# Designing a nanobody against a bacterial DUF559 domain-containing protein

Target sequence: MRQIIPYNPKLKELARQLRNQSTKSEIKLWQFLKGKQLKGYRFNRQKPLLNYIADFYCYELKLVIELNGYSHDFKDGQNRDFKKQQDLERAGLRVVRFTDNDVMDNIEGVVADLERIVNEIEESL

Starting nanobody, numbered sequentially along the chain: QVQLQESGGGLVQAGGSLRLSCAASGSLPRSYAMGWYRQAPGKQREFVAISGSFINNYAGSVKGRFTISRDNAKNTVYLQMNSLEPEDTAVYYCNVGQRRERYWGQGTQVTVSA

Predicted structure:
């Protein structure tokens, strides 16, 4: 039976809007995650979890993937990212982050890192 | 340091096939991905295909015609190119990527004549 992570129901409509307004990096990474390409695991886009919307989420792996557009430029954004990650990790989720530049300019590195992370998660199961 | 050796380019008639190879050597990490990009004259370099440990993915323009495969024992990636069209004419570049490191080959010319 699937364990459900609670979420703020007010985020439901925002998540729908975000799925309709994907950034270029989100669109690109989705091409590698959709269709269970990552070792047969299903990912959902813009998934509400707690008081947050995760960019990509895999229930079976308890894995959240986050794309950060300006993370290197904003201290406030870095603080929010840190709190989001702490809250999600307390809920039993693993959070990994890539910048938009990682995805757009080094997709091979992103793929390699994700495959390594999936193998690590499987070894701990 | 990683070295890349590309081979398999050449001249082929439209409808024909070519197989490109790229062997990676040197200090390879346990987890890395290999890919192919191409650059036609006057155009920007564009993605063709990528092979990770389990992910294979293709640009839409080559799906169904191109197949990427990987021999992990030889650290070699192959690009089988079938049903070639003149629009596939380009220099094809192999690359190897991991988190913060990316290495490129020198490129191999593929020319598809009408």
């Amino acid at each position: 039976m699937r364990q459900i992570i609670p979420y703020n129901p007010k985020l439901k409509e925002l998540a729908r809007q975000l799925r309709n307004q994907s950034t270029k990096s989100e669109i690109k990474l989705w091409q590698f995650l959709k269709g269970k390409q990552l070792k047969g695991y299903r990912f959902n886009r813009q998934k509400p979890l707690l008081n947050y919307i995760a960019d990509f989420y895999c229930y079976e792996l308890k894995l959240v993937i986050e794309l950060n557009g300006y993370s290197h430029d904003f201290k406030d954004g870095q603080n929010r990212d840190f709190k989001k990650q702490q809250d999600l990790e307390r809920a039993g989720l693993r959070v990994v982050r890539f910048t938009d530049n990682d995805v757009m300019d080094n997709i091979e590195g992103v793929v390699a890192d994700l495959e390594r992370i999936v193998n690590e998660i499987e070894e701990s199961l | 340091q990683v070295q890349l050796q590309e081979s398999g380019g050449g001249l082929v008639q439209a409808g024909g096939s070519l197989r490109l190879s790229c062997a990676a050597s040197g200090s390879l990490p346990r987890s890395y991905a290999m890919g192919w990009y191409r650059q036609a004259p006057g155009k920007q370099r564009e993605f063709v295909a990528i092979s990770g440990s389990f992910i294979n993915n293709y640009a839409g323009s080559v799906k169904g015609r191109f197949t990427i495969s990987r021999d992990n024992a030889k650290n070699t990636v192959y690009l089988q190119m079938n049903s070639l069209e003149p629009e596939d004419t380009a220099v094809y570049y192999c690359n190897v990527g991991q988190r913060r490191e990316r290495y490129w080959g020198q490129g191999t010319q593929v020319t598809v004549s009408a």

Nothing was assayed; all structures and effects on binding were computed predictions.

## Round 1: I50L and R102L

The prediction placed I50L with R102L far below the baseline, initially the starting nanobody. Ile50 in CDR2 had packed against target Phe32, Glu108 and Val111. Arg102 in CDR3 had touched target Asn106, hydrogen-bonded to the Asp105 backbone and formed a salt bridge with Glu108. Leucine can make neither polar bond, but the variant had no reliable pose, and neither swap could be blamed alone.

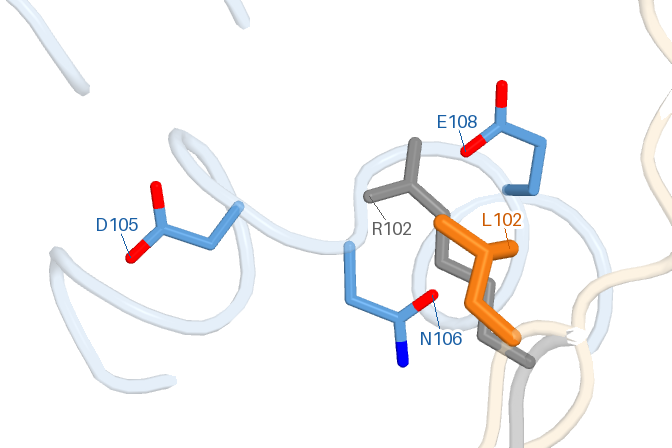
R102L overlaid on the earlier pose, with the old side chain gray, the new one orange, and target Asp105, Asn106 and Glu108 blue. Each close-up shows one of several predicted models, with close polar atoms joined by dashes; the text follows the consensus of the predictions, so the two can differ.

## Round 2: F54L

F54L underperformed the baseline by a large computed margin. Phe54 in CDR2 had rested against target Leu38, Lys39, Glu115 and Asn119, its backbone hydrogen-bonded to Glu115. The variant could not be placed confidently; leucine may have covered this patch less well than a broad ring.

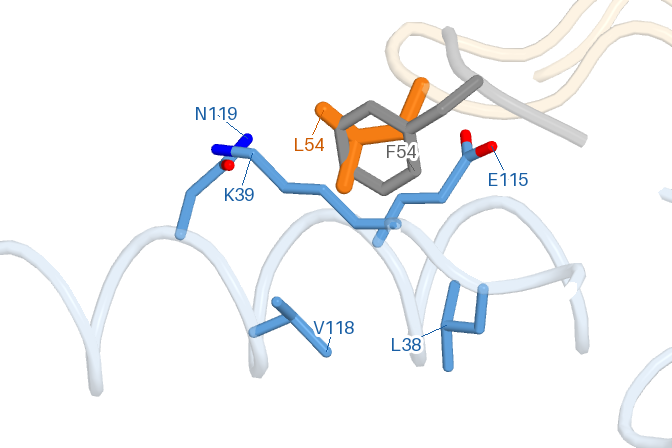
F54L beside target Leu38, Lys39, Glu115 and Asn119.

## Round 3: I55W

With I55W in place, modelled engagement of the target was worse than the baseline's. Ile55 in CDR2 had contacted target Leu38 and Val111 and made a backbone hydrogen bond to Glu115. Tryptophan was perhaps too bulky for this hydrophobic spot, although its placement was uncertain.

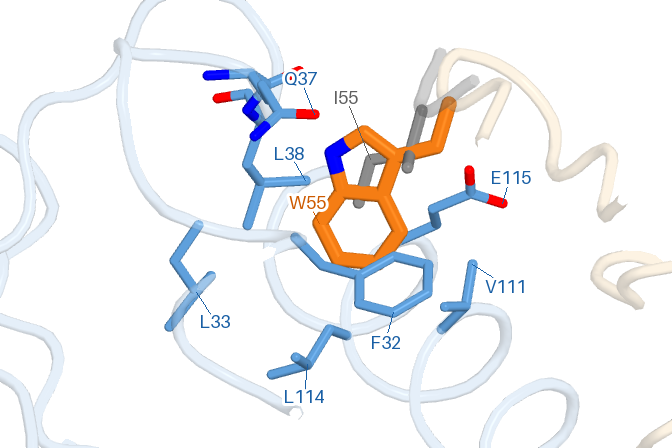
I55W among target Phe32, Leu38, Val111 and Glu115.

## Round 4: I55Y

I55Y was expected to weaken binding greatly, and gave no dependable pose. Both aromatic replacements had now lost, suggesting that target Leu38 and Val111 suited a compact aliphatic partner. Size alone could not explain why tyrosine fared worse than tryptophan.

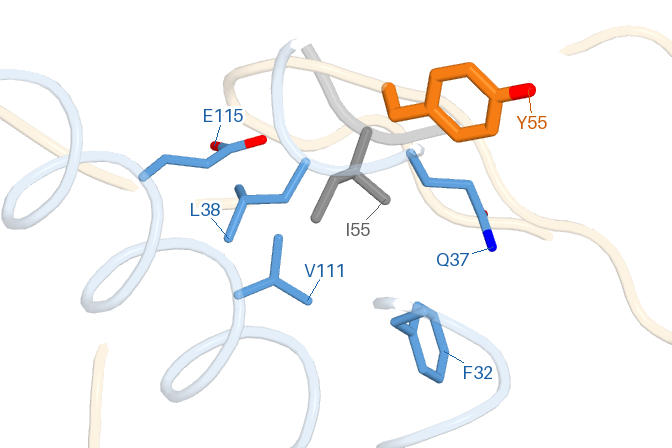
I55Y overlaid on the earlier pose near target Leu38, Val111 and Glu115.

## Round 5: S31T and G97E

Predicted binding strength with S31T and G97E was far below the baseline's. Ser31 in CDR1 had hydrogen-bonded to the backbone of target Ala112, while Gly97 in CDR3 had grazed target Glu108, Gly109 and Ala112. Glutamate might have brought crowding and charge repulsion, but the pose was unresolved and the two effects could not be separated.

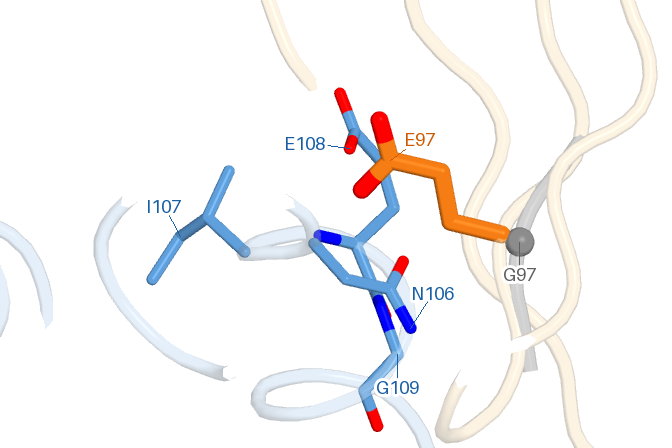
G97E overlaid on the earlier pose near target Asn106, Glu108 and Gly109.

## Round 6: G97L

The G97L variant probably bound much worse than the baseline, according to a prediction that yielded no trustworthy pose. Since leucine is uncharged, the likelier problem at binder position 97 was lack of room, or loss of a backbone shape that glycine permits.

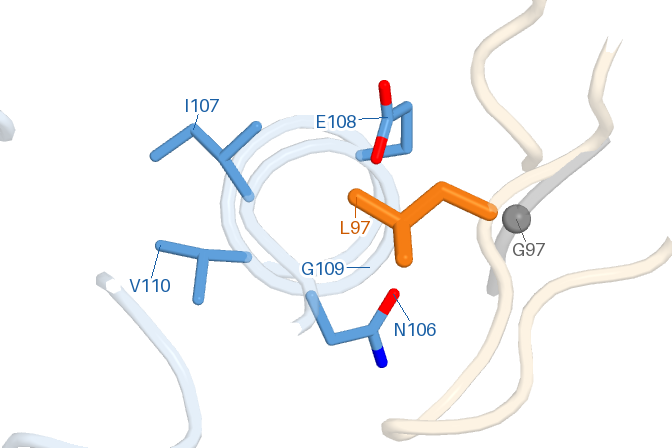
G97L overlaid on the earlier pose near target Ile107, Glu108 and Gly109.

## Round 7: G52Y

The calculation put G52Y far beneath the baseline. Gly52 in CDR2 had only brushed target Val111 and Glu115. No convincing pose emerged, possibly because a tyrosine ring could not fit so near the target helix.

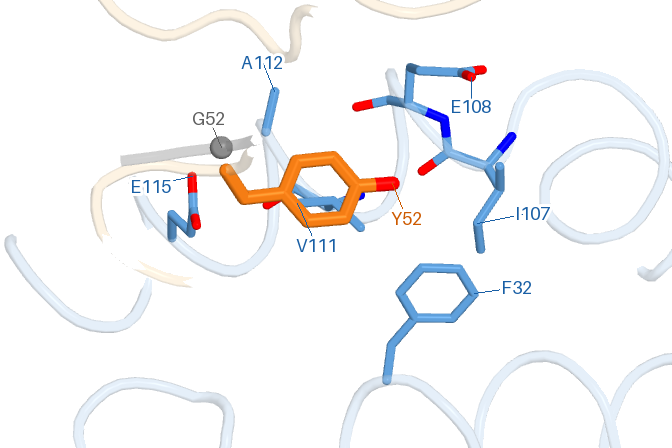
G52Y overlaid on the earlier pose near target Val111, Ala112 and Glu115.

## Round 8: R102K

R102K outperformed the baseline in the prediction and was carried forward. Like arginine, Lys102 touched target Asn106, hydrogen-bonded to the Asp105 backbone and formed a salt bridge with Glu108. A positive charge appeared to suit this acidic patch, but the unchanged contacts did not explain the gain.

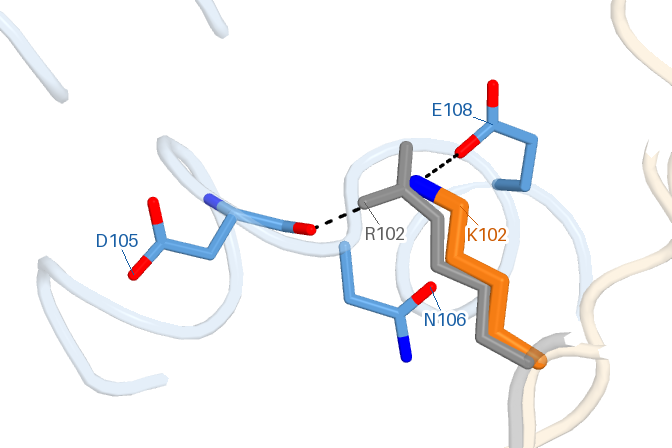
R102K beside target Asp105, Asn106 and Glu108.

## Round 9: A33N

With A33N added, predicted engagement fell far short of the new baseline. Ala33 in CDR1 had sat against target Glu108, which binder Tyr37, Asn95 and Lys102 also held. The variant lacked a reliable pose; asparagine may have crowded this cluster.

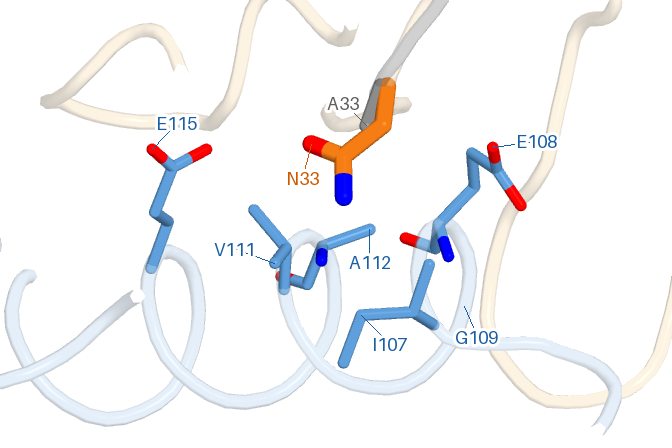
A33N overlaid on the earlier pose near target Glu108, Val111 and Ala112.

## Round 10: N57K

N57K was expected to leave binding about as it was, and was not kept. In CDR2, Lys57 preserved asparagine's hydrogen bond to the target Gln31 backbone and its contact with Phe32. It gained packing against Gln31 but lost the hydrogen bond to Gln37, while binder Arg99 lost its backbone bond to target Asn106. These changes may have cancelled out.

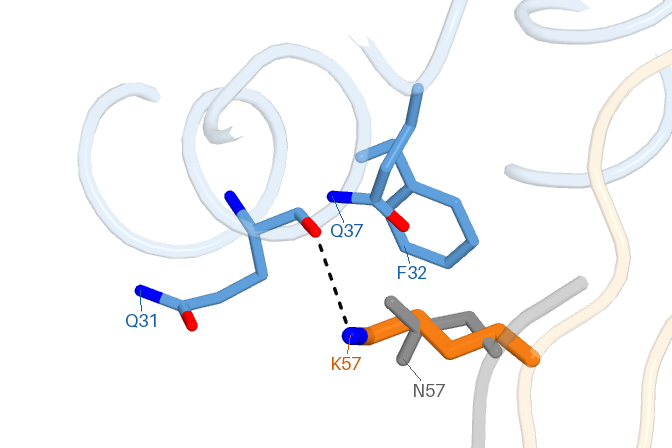
N57K beside target Gln31, Phe32 and Gln37.

## Round 11: A33K

Computed binding for A33K seemed far weaker than the baseline's, with no settled pose. Lysine could in principle have paired with target Glu108, yet it fared as poorly as asparagine, suggesting that small size mattered more than charge at binder position 33.

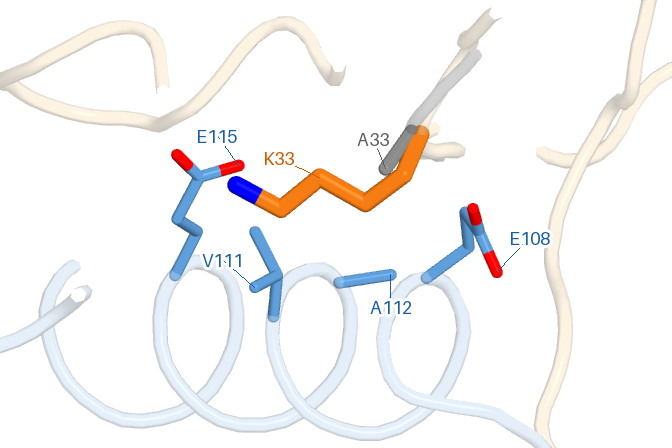
A33K overlaid on the earlier pose near target Glu108, Val111 and Glu115.

## Round 12: G97D

As modelled, the G97D variant probably bound much worse than the baseline, and its position was uncertain. Aspartate might have repelled target Glu108, but a need for glycine better fitted all three variants at this position, including neutral leucine.

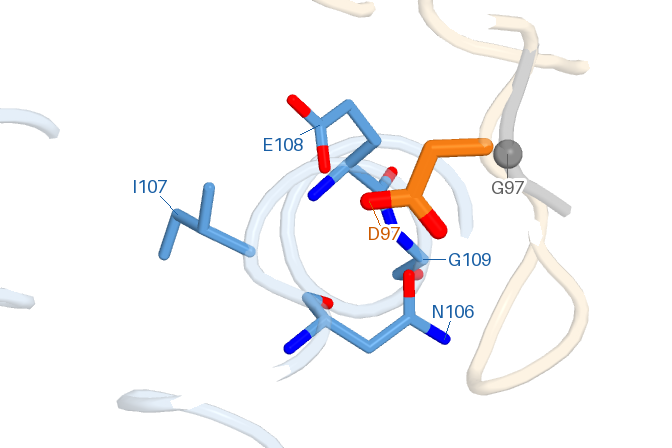
G97D overlaid on the earlier pose near target Asn106, Glu108 and Gly109.

## Round 13: S31Y and S53E

The prediction ranked S31Y with S53E above the baseline, and both swaps were kept. Tyr31 gave up serine's bond to the target Ala112 backbone, but lay against Glu115, Arg116 and Asn119 and hydrogen-bonded to Asn119. Glu53 in CDR2 retained the bond from its own backbone to target Glu115. Tyrosine's reach along the helix was a plausible source of the gain, although neither swap was tried alone.

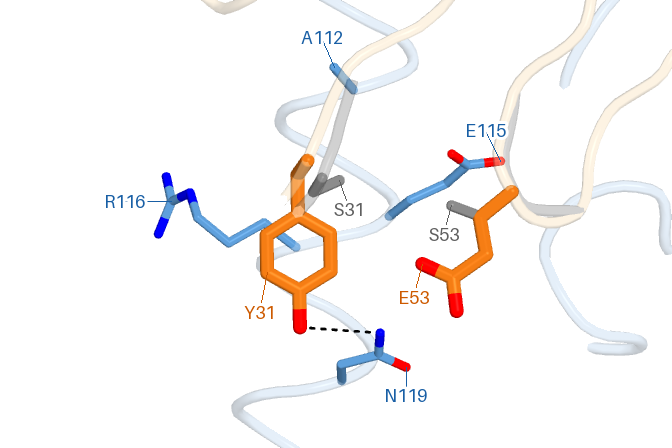
S31Y and S53E beside target Ala112, Glu115, Arg116 and Asn119.

## Round 14: N56T

N56T surpassed the baseline in the calculation and was adopted. Like asparagine, Thr56 in CDR2 made only glancing contact with target Gln37. Elsewhere, binder Ile50 lost a contact it had acquired with target Ile107. Neither observation accounted for the improvement.

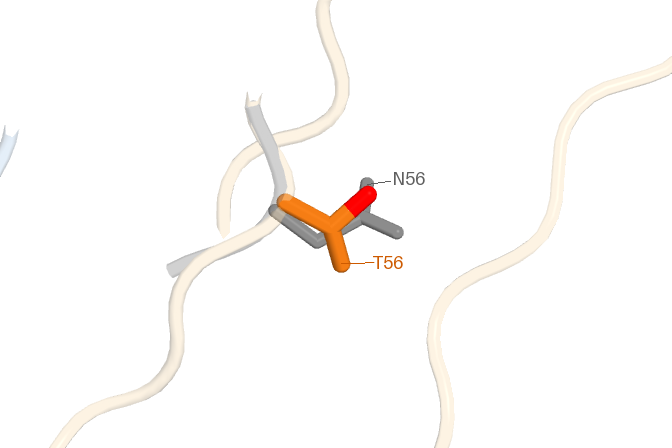
N56T, with no target residue close enough to draw.

## Round 15: R99K

With R99K in place, the target was predicted to be engaged about as well as by the baseline, which stayed unchanged. Arg99 in CDR3 had made a backbone hydrogen bond to target Asn106 and a salt bridge with Asp113, but lay near the like-charged Arg116. Lys99 merely skimmed target Gly109, so relief from repulsion may have offset the lost bonds.

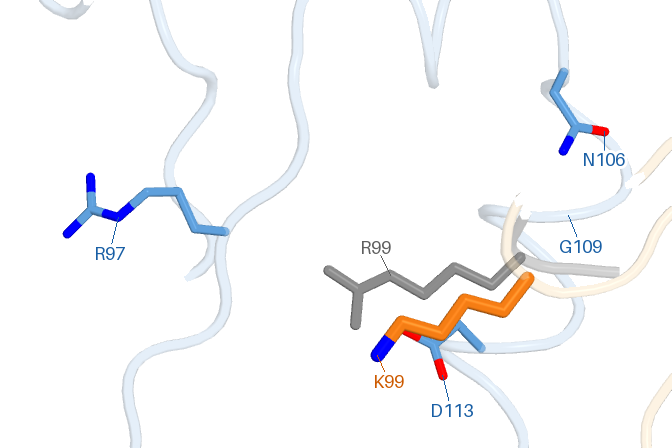
R99K near target Arg97, Asn106, Gly109 and Asp113.

## Round 16: F54L

F54L, now made on the updated baseline, was expected to weaken binding. Leu54 kept the backbone bond to target Glu115 and the packing against Lys39 and Glu115, but no longer reached Asn119. Binder Ile50 regained contact with target Ile107. The setback was milder than in round 2, but again suggested that the ring's breadth mattered.

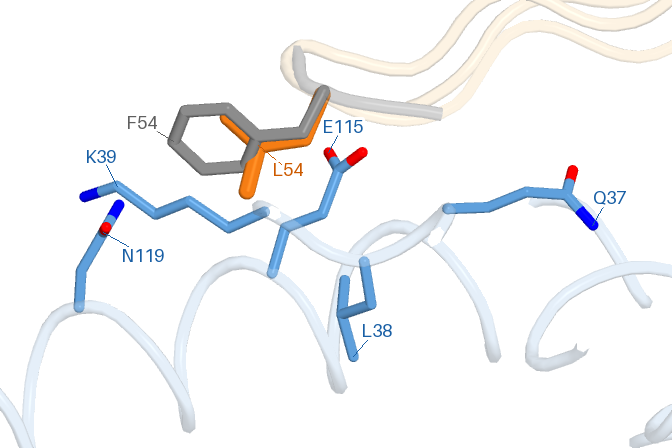
F54L near target Leu38, Lys39, Glu115 and Asn119.

## Round 17: Y31T and I50R

Predicted binding with Y31T and I50R was far weaker than the baseline's, and no credible pose emerged. Threonine lacked the ring that had spanned target Glu115, Arg116 and Asn119, while arginine brought a long, charged chain where isoleucine had met hydrophobic target Phe32 and Val111. Either swap, or both, could have been responsible.

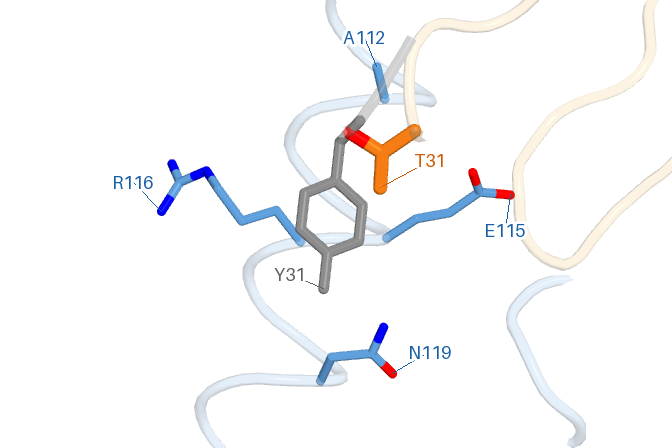
Y31T overlaid on the earlier pose near target Glu115, Arg116 and Asn119.

## The final design and what the predictions favored

The best design carried S31Y, S53E, N56T and R102K. It was predicted to bind far better than the starting nanobody, with moderate confidence in the modelled interface.

Final sequence: QVQLQESGGGLVQAGGSLRLSCAASGSLPRYYAMGWYRQAPGKQREFVAISGEFITNYAGSVKGRFTISRDNAKNTVYLQMNSLEPEDTAVYYCNVGQRREKYWGQGTQVTVSA

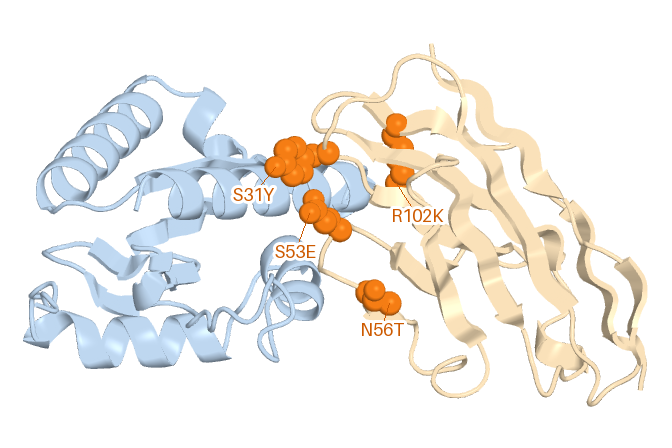
The final complex, with the target pale blue, the binder pale orange and side chains that differ from the start as orange spheres.

The predictions favored a binder built around two target glutamates. Glu108 was held by hydrogen bonds from binder Tyr37 and Asn95 and by a positive charge at position 102, preferably lysine. Glu115 was held by the backbone of binder residues 53 to 55. Nearby, binder Phe47 and Ile50 covered target Phe32, and aliphatic Ile55 met target Leu38 and Val111. Binder Tyr37, Phe47 and Asn95 were never varied, and Ile50 changed only alongside other swaps, so their requirements were less certain.

On the binder, phenylalanine was favored at position 54, threonine at 56, and tyrosine at 31 together with glutamate at 53. Positions 57 and 99 tolerated lysine without benefit. The swaps to avoid were aromatic rings at 55, anything larger in place of Ala33, Gly52 or Gly97 and, more tentatively, adding a charge at 50 or removing one at 102.